The starting design is a 120-residue nanobody set against a helical surface of the saposin B-type domain-containing protein from Tigriopus californicus. Every structure and binding effect described here is computed, and none is measured.

Target sequence: MKTSAVFLLALVASTMAVPHHSNMKALSQARIDVFCDICQVLIQDLDDFITDDTTEGDILGFLENICVPLGLIGLEDICRSFIEEYGPDIIDQLVNENLSPSLLCGPQGLGICDA

Starting nanobody: QVQLQESGGGLVQAGGSLRLSCAASGSTFGLLLMGWYRQAPGKQRELVAAILSTGTTYYANSVKGRFTISRDNAANTVYLQMNSLKPEDTAVYYCNVWQRRRSGTFDQYWGQGTQVTVSS

Predicted starting complex, target first:
Amino acid sequence: MKTSAVFLLALVASTMAVPHHSNMKALSQARIDVFCDICQVLIQDLDDFITDDTTEGDILGFLENICVPLGLIGLEDICRSFIEEYGPDIIDQLVNENLSPSLLCGPQGLGICDA
Amino acid sequence: QVQLQESGGGLVQAGGSLRLSCAASGSTFGLLLMGWYRQAPGKQRELVAAILSTGTTYYANSVKGRFTISRDNAANTVYLQMNSLKPEDTAVYYCNVWQRRRSGTFDQYWGQGTQVTVSS
């Protein structure tokens, strides 16, 4: 079943109001797996969004808006953390480094997805 | 504009199966989240299952293990396979889609609903 990373993160968040120190490594990996899912959703439409007139502010707004529908499945807070943590790097990679959106989530970009 | 066409509802005995389909047409770029809601008489509409464009799925606890959502991104169609149906699954089932607009905001669309009736 392909929901295990999202389910695991949501389950850990719901069962641990205060994280135990022994689970911090497992929480970090589950968090990164969810970040990878969010990043992959993000890049699917990014080429169509970016035009010659698109500003960095437009890109940032695009990134932040992805989190609204994810709230329906309990991912809004994690999504906003992803955008807060990686938003500046995403803009830099796409605008200043001219990275192809298809490479953004993997090792040549943000490195949050393995391949 | 997105138009949603649902099919597959009907009458079935408890323990039986149905497969719902919902095809999206029109301006179908950016279909991020597709899903199914249901509304039983006298109850509020509730989320049953949802699937992201990446294939990641979510299920309400009441249907886990019995229902399976899937999507065909090339056909812009979402499916709900409903097994081991119970009388409490009786409801109108609605297809729901969230579409990213070019501005980066989202529009939400609903189907007209399809009746599922599970007899004991």
């Amino acid at each position: 079943m392909k929901t295990s990373a999202v389910f695991l993160l949501a389950l850990v968040a719901s069962t641990m109001a205060v994280p135990h120190h022994s689970n911090m490594k497992a929480l970090s990996q589950a968090r990164i797996d969810v970040f990878c899912d969010i990043c992959q959703v993000l890049i699917q439409d990014l080429d169509d969004f970016i035009t010659d007139d698109t500003t960095e502010g437009d890109i940032l707004g695009f990134l932040e808006n992805i989190c609204v529908p994810l709230g329906l499945i309990g991912l809004e807070d994690i999504c906003r953390s992803f955008i807060e943590e990686y938003g500046p790097d995403i803009i830099d990679q796409l605008v200043n480094e001219n990275l192809s959106p298809s490479l953004l989530c993997g090792p040549q970009g943000l490195g949050i997805c393995d391949a | 504009q997105v138009q949603l066409q649902e099919s597959g509802g009907g009458l079935v005995q408890a323990g039986g199966s149905l497969r719902l389909s919902c095809a999206a047409s029109g301006s179908t770029f950016g279909l991020l989240l597709m899903g199914w809601y249901r509304q039983a008489p006298g109850k509020q509409r509730e989320l049953v299952a949802a699937i992201l464009s990446t294939g990641t799925t979510y299920y309400a606890n009441s249907v886990k293990g019995r229902f399976t959502i899937s999507r065909d991104n090339a056909a812009n169609t979402v499916y709900l396979q409903m097994n081991s149906l119970k009388p409490e699954d009786t409801a109108v089932y609605y297809c729901n889609v969230w579409q990213r607009r070019r501005s980066g905001t989202f529009d939400q669309y609903w189907g007209q609903g399809t009746q599922v009736t599970v007899s004991s």

Numbering runs sequentially along each chain, without an antibody scheme, and all mutations are in the binder. In CDR1, L32 rests on target V41 and P69, and L33 on P69. In CDR2, L52 and T54 meet target V41, S53 hydrogen-bonds to Q44, and Y58 covers I73. In CDR3, W98 lies against target V68, P69 and L72, R100 forms a salt bridge with D45, and F106 contacts N65, I66 and P69.

## Step 1

What does S53->Y/F106->R do to the starting design?

The modelled interface deteriorates, and both mutations are dropped. The variant has no reliable pose. Losing the small hydrogen-bonding partner of target Q44 could matter, as could bringing a charge to nonpolar I66 and P69.

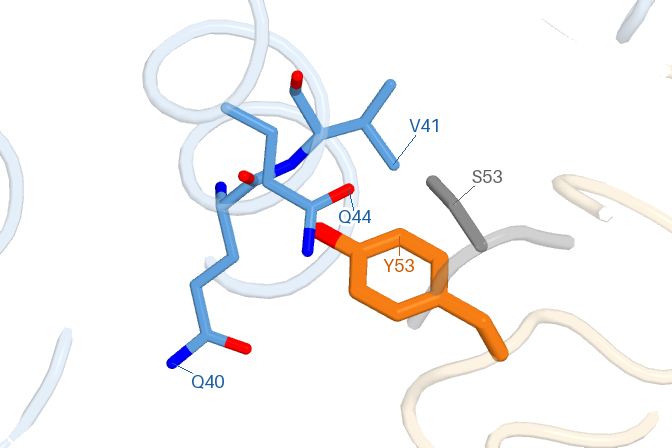
S53->Y is shown near target Q40, V41 and Q44, with the old side chain gray, the new one orange and target residues blue. Throughout, dashed lines are the polar contacts of just the one model drawn; the text follows the consensus of the predictions, so the two can differ.

## Step 2

How does T57->I/R102->G/S103->V fare?

It is inferior by the score and is discarded. Binder T57 had no consistent contact, while R102 and S103 only grazed the target around F49. Those slight contacts do not explain why the variant cannot be placed confidently.

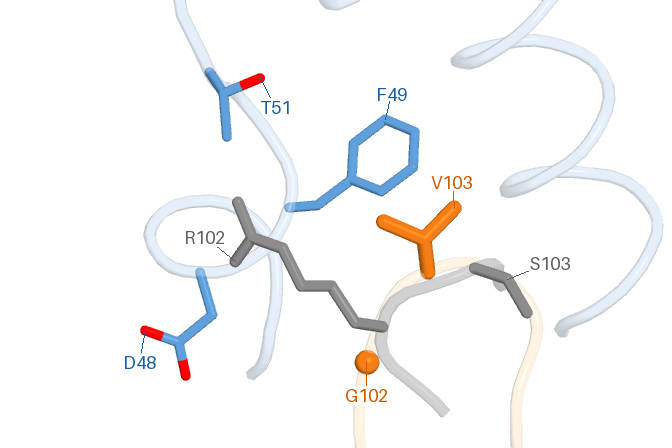
R102->G/S103->V is shown with target D48, F49 and T51.

## Step 3

Does G30->R/T54->G/R102->M change predicted binding?

Hardly, so the starting design stays. In CDR1, R30 gains contact with target Q44 and a salt bridge to D48, while G54 gives up threonine's packing on Q40 and V41. M102 only brushes F49. Gains and losses may cancel.

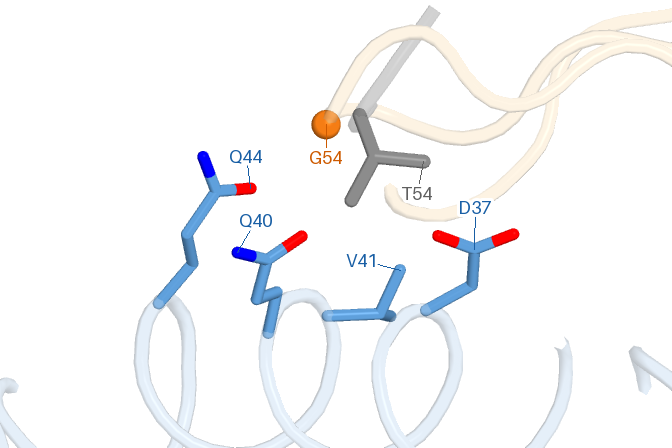
T54->G is shown with target D37, Q40, V41 and Q44.

## Step 4

What follows from S53->T/G104->F?

The modelled interface is about as good as before, and neither mutation is kept. At the CDR3 position, F104 adds packing on target D58 and F62 and a backbone hydrogen bond to N65. T53, however, loses serine's bond to Q44, which may offset that.

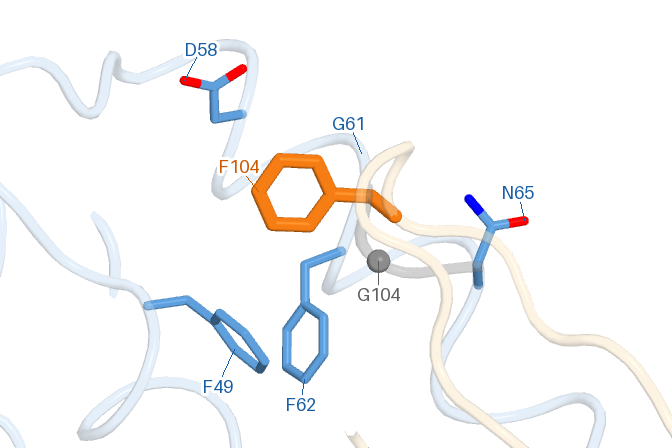
G104->F is shown with target F49, D58, G61, F62 and N65.

## Step 5

What happens with G30->R alone?

It is predicted to boost binding and becomes the best design so far. Glycine made no lasting contact, whereas arginine lies along target Q44, hydrogen-bonds to its backbone and forms a salt bridge with D45. A long, positive side chain appears to suit this acidic edge, suggesting that its companions in step 3 masked a benefit.

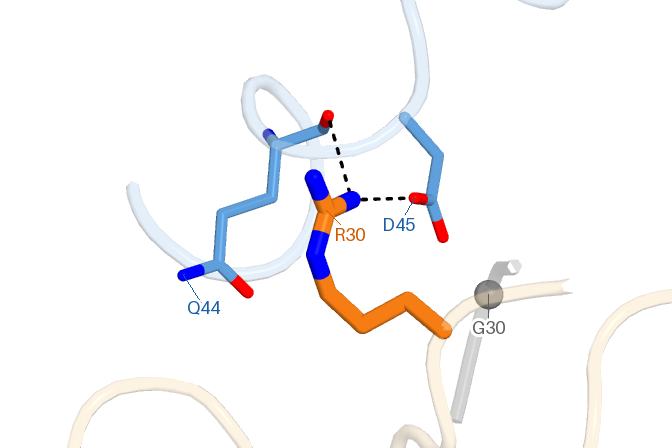
G30->R is shown with target Q44 and D45.

## Step 6

With R30 in place, how does L32->F/L33->M compare?

The modelled interface improves, and both mutations carry forward. F32 keeps leucine's contacts with target V41 and P69 and extends to I66 and L70. M33 adds P69 to the I73 contact that L33 makes in this background. Fuller coverage of the hydrophobic patch plausibly outweighs R30's lost contacts with Q44.

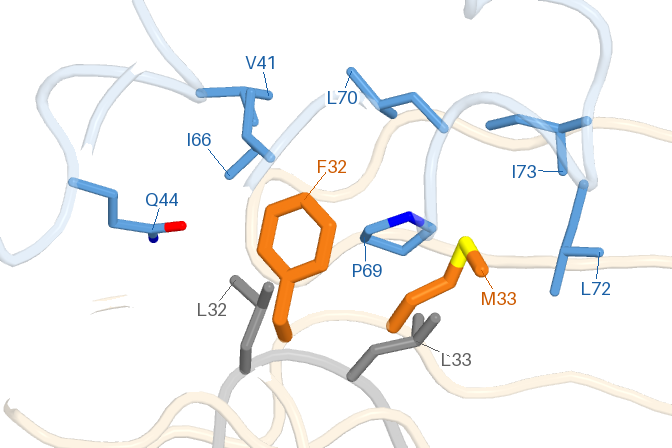
L32->F/L33->M is shown with target V41, Q44, I66, P69, L70, L72 and I73.

## Step 7

Where does Y58->L/R102->N/F106->I leave the design?

It is far inferior by the score and is set aside. No dependable pose emerges. Binder Y58 had covered target I73 and L75, and F106 had covered N65, I66 and P69. Smaller aliphatic groups may not replace these broad rings, although R102->N could also contribute.

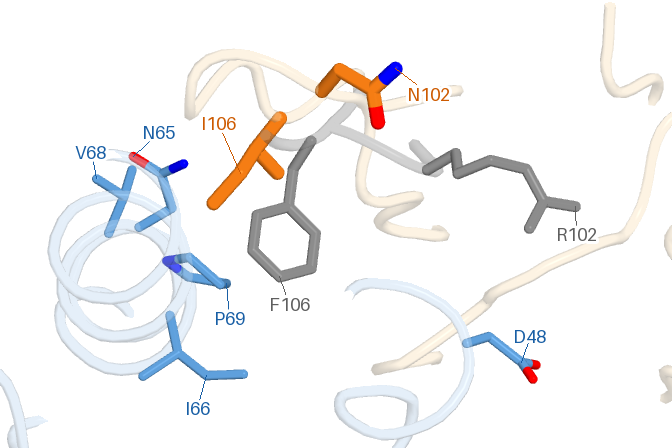
R102->N/F106->I is shown with target D48, N65, I66, V68 and P69, with the variant laid onto the earlier pose.

## Step 8

What is the effect of T56->L/T57->Y/S103->D?

Together they are predicted to boost binding, and all are kept. Unlike threonine, L56 in CDR2 reaches target D37. Y57 has no consistent partner, and D103 only skims F49, F62 and N65. Leucine's added packing may help, although binder M33 loses target I73 and Y58 loses L75.

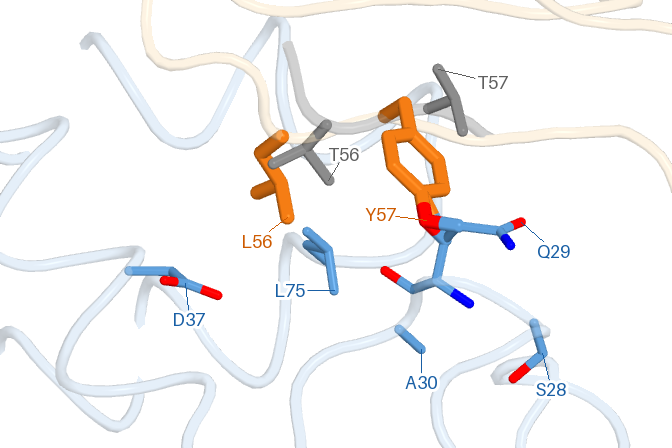
T56->L/T57->Y is shown with target S28, Q29, A30, D37 and L75.

## Step 9

How does F32->L/S53->Y/Y57->G compare with the best design so far?

The modelled interface deteriorates, so the step 8 design stands. L32 no longer reaches target I66, and Y53 only grazes Q44, where serine made a hydrogen bond. G57, like tyrosine, has no regular contact. The pose moves and binder R30 loses its packing on D45, leaving several possible causes.

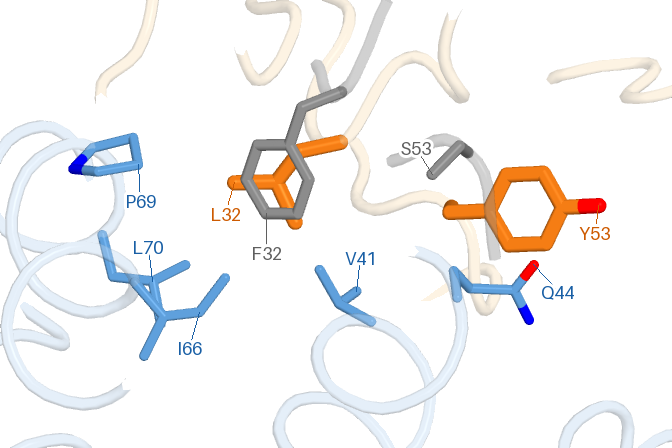
F32->L/S53->Y is shown with target V41, Q44, I66, P69 and L70.

## Step 10

What comes of F32->L/Y59->W/W98->L?

The combination is predicted to diminish binding sharply and is dropped. L32 loses target I66, and L98 retains only L72 from tryptophan's footprint on V68, P69 and L72. Position 59 stays uninvolved. The binder shifts, and F106 leaves target N65 and I66. New polar contacts from binder R100 and D103 apparently cannot make up for the thinner hydrophobic core.

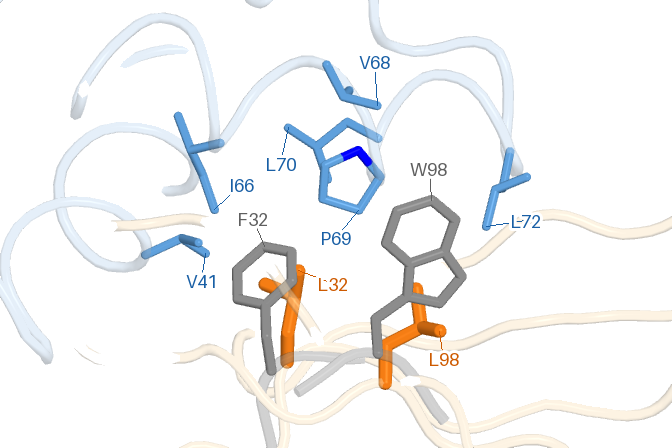
F32->L/W98->L is shown with target V41, I66, V68, P69, L70 and L72.

## Step 11

How does the design respond to S53->N/G55->S/T105->D?

The result is superior by the score and becomes the best design so far. In CDR3, D105 hydrogen-bonds to target N65, which threonine only brushed, and a carboxylate is a natural acceptor for that amide. This may explain the gain, since N53 loses the bond to Q44, S55 merely grazes D37, and binder T54 leaves V41.

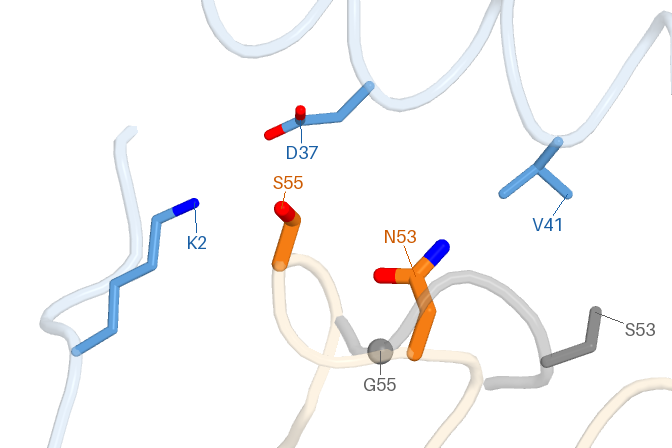
S53->N/G55->S is shown with target K2, D37 and V41, with the old binder laid onto the new pose.

## Step 12

What does L52->V/F106->L do?

The modelled interface deteriorates, and neither mutation is retained. V52 keeps target V41 but loses L70, while L106 keeps N65 and P69 but loses I66. Binder W98 also leaves V68. Despite new contacts elsewhere, the smaller side chains may fill the site less well.

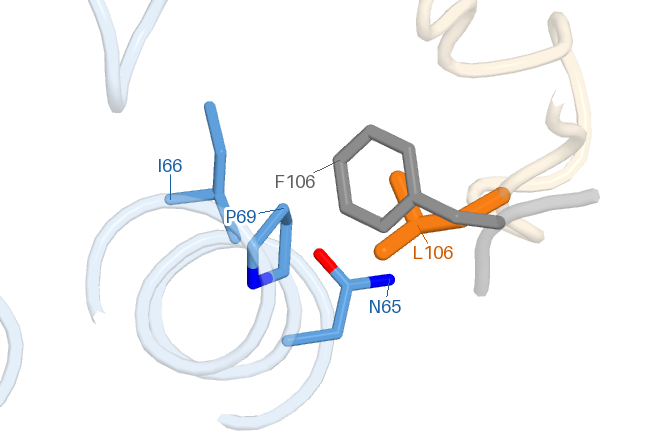
F106->L is shown with target N65, I66 and P69.

## Step 13

What about Y57->P by itself?

This mutation is predicted to diminish binding and is rejected. In this comparison, Y57 rests on target K2 and hydrogen-bonds to its backbone, while proline does neither. The pose changes, and binder R100 loses its bond to the F62 backbone. Because the K2 contact is absent from other models, proline's constraint on the binder backbone may matter more.

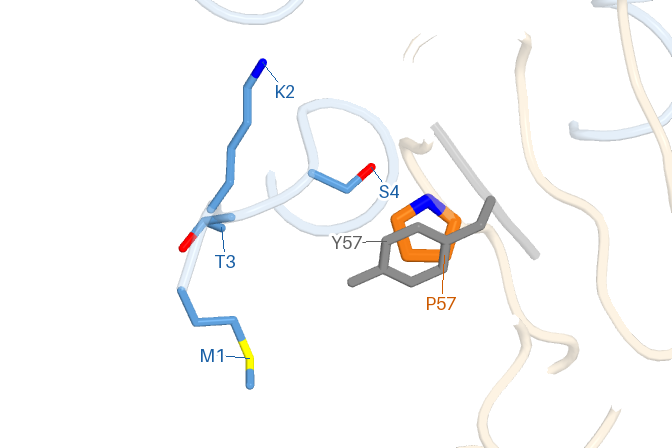
Y57->P is shown with target M1, K2, T3 and S4.

## Step 14

How does L52->I/R101->N turn out?

The modelled interface improves, and both mutations carry forward. I52 keeps target V41 and loses L70, just as valine did, so that loss alone is unlikely to explain step 12. Neither residue at 101 contacts the target consistently. Binder R100 gains packing on D45, but the contacts explain the improvement only weakly.

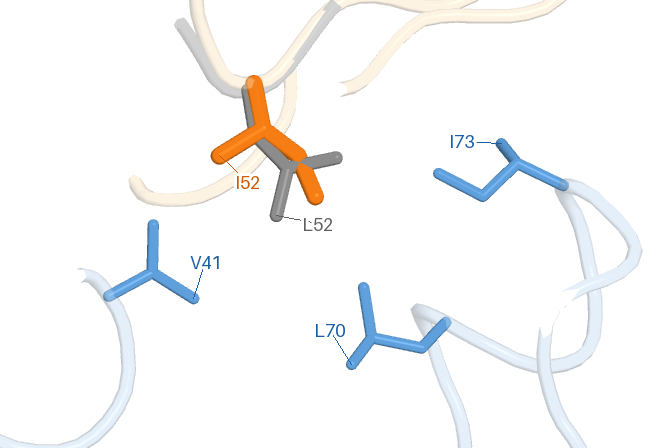
L52->I is shown with target V41, L70 and I73.

## Step 15

What does M33->I/Y57->K/R100->L bring?

It is predicted to diminish binding greatly, so the step 14 design stays. L100 still lies against target D45 and F62, but loses the hydrogen bond to the F62 backbone and has no charge to complement D45. I33 loses L72, and K57 lacks tyrosine's faint contacts. The binder moves and W98 leaves target V68, so the cost may be shared.

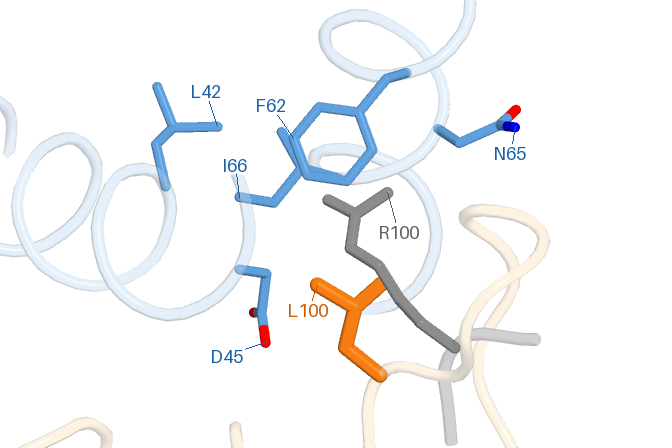
R100->L is shown with target L42, D45, F62, N65 and I66.

## Step 16

What is the outcome of F32->Y/N53->E?

The pair is far inferior by the score and is discarded. Y32 preserves phenylalanine's contacts, adds target D45 and hydrogen-bonds to the I66 backbone. E53, unlike the lightly engaged asparagine, presses on V41 and Q44 and bonds to the D45 backbone, but brings its negative charge close to that aspartate. Repulsion, or the cost of burying tyrosine's hydroxyl, may outweigh the added contacts.

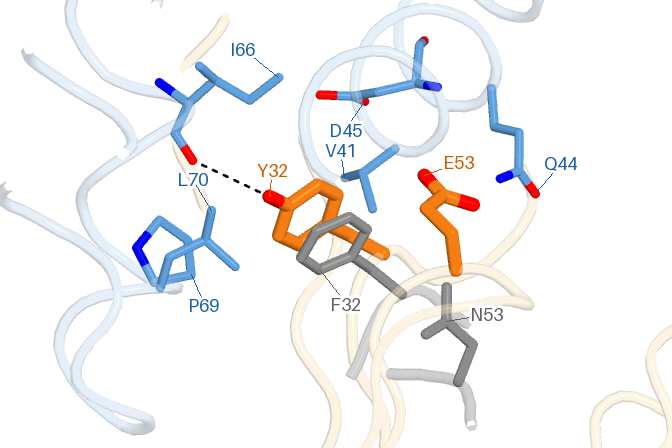
F32->Y/N53->E is shown with target V41, Q44, D45, I66, P69 and L70.

## Step 17

How does R30->Y/Y57->M/F106->T perform?

The modelled interface deteriorates severely, and the mutations are dropped. The variant's placement is too uncertain to assign contacts. It removes the arginine that bonded to target Q44 and D45 and the ring that covered N65 and P69, either of which could be costly. Binder Y57 had only marginal contacts.

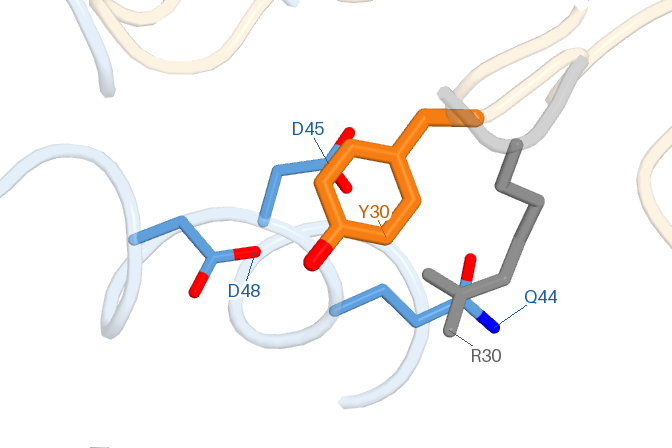
R30->Y is shown with target Q44, D45 and D48, with the variant laid onto the earlier pose.

## What this target wants

The best design overall comes from step 14 and accumulates the mutations of steps 5, 6, 8, 11 and 14. It is far superior to the start by the score, with a confidently predicted interface.

Final nanobody: QVQLQESGGGLVQAGGSLRLSCAASGSTFRLFMMGWYRQAPGKQRELVAAIINTSLYYYANSVKGRFTISRDNAANTVYLQMNSLKPEDTAVYYCNVWQRNRDGDFDQYWGQGTQVTVSS

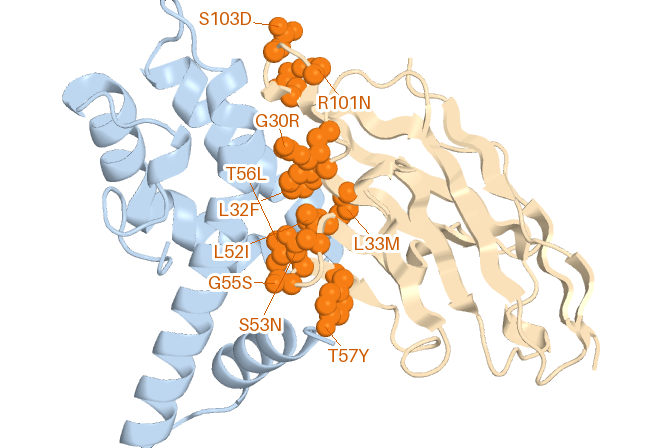
The final complex is shown with the target pale blue, the binder pale orange and side chains that differ from the start as orange spheres.

The predictions favor broad hydrophobic coverage around target P69. Aromatic F32, W98 and F106 and flexible M33 surround it, together also reaching target V41, I66, V68 and L72. From CDR2, aliphatic I52 and L56 cover target V41, and aromatic Y58 covers I73.

At the rim, they favor positive side chains near target D45: binder R30 forms a salt bridge with it, and R100 lies against it while bonding to the F62 backbone. Target N65 takes hydrogen bonds from binder D105 and the backbone of G104.

They disfavor proline at binder position 57, and variants that shrink the rings at 32, 58, 98 or 106, replace R30 or R100, or put a negative charge beside target D45. Only G30->R and Y57->P are tested alone, so the other preferences are inferences from combined mutations.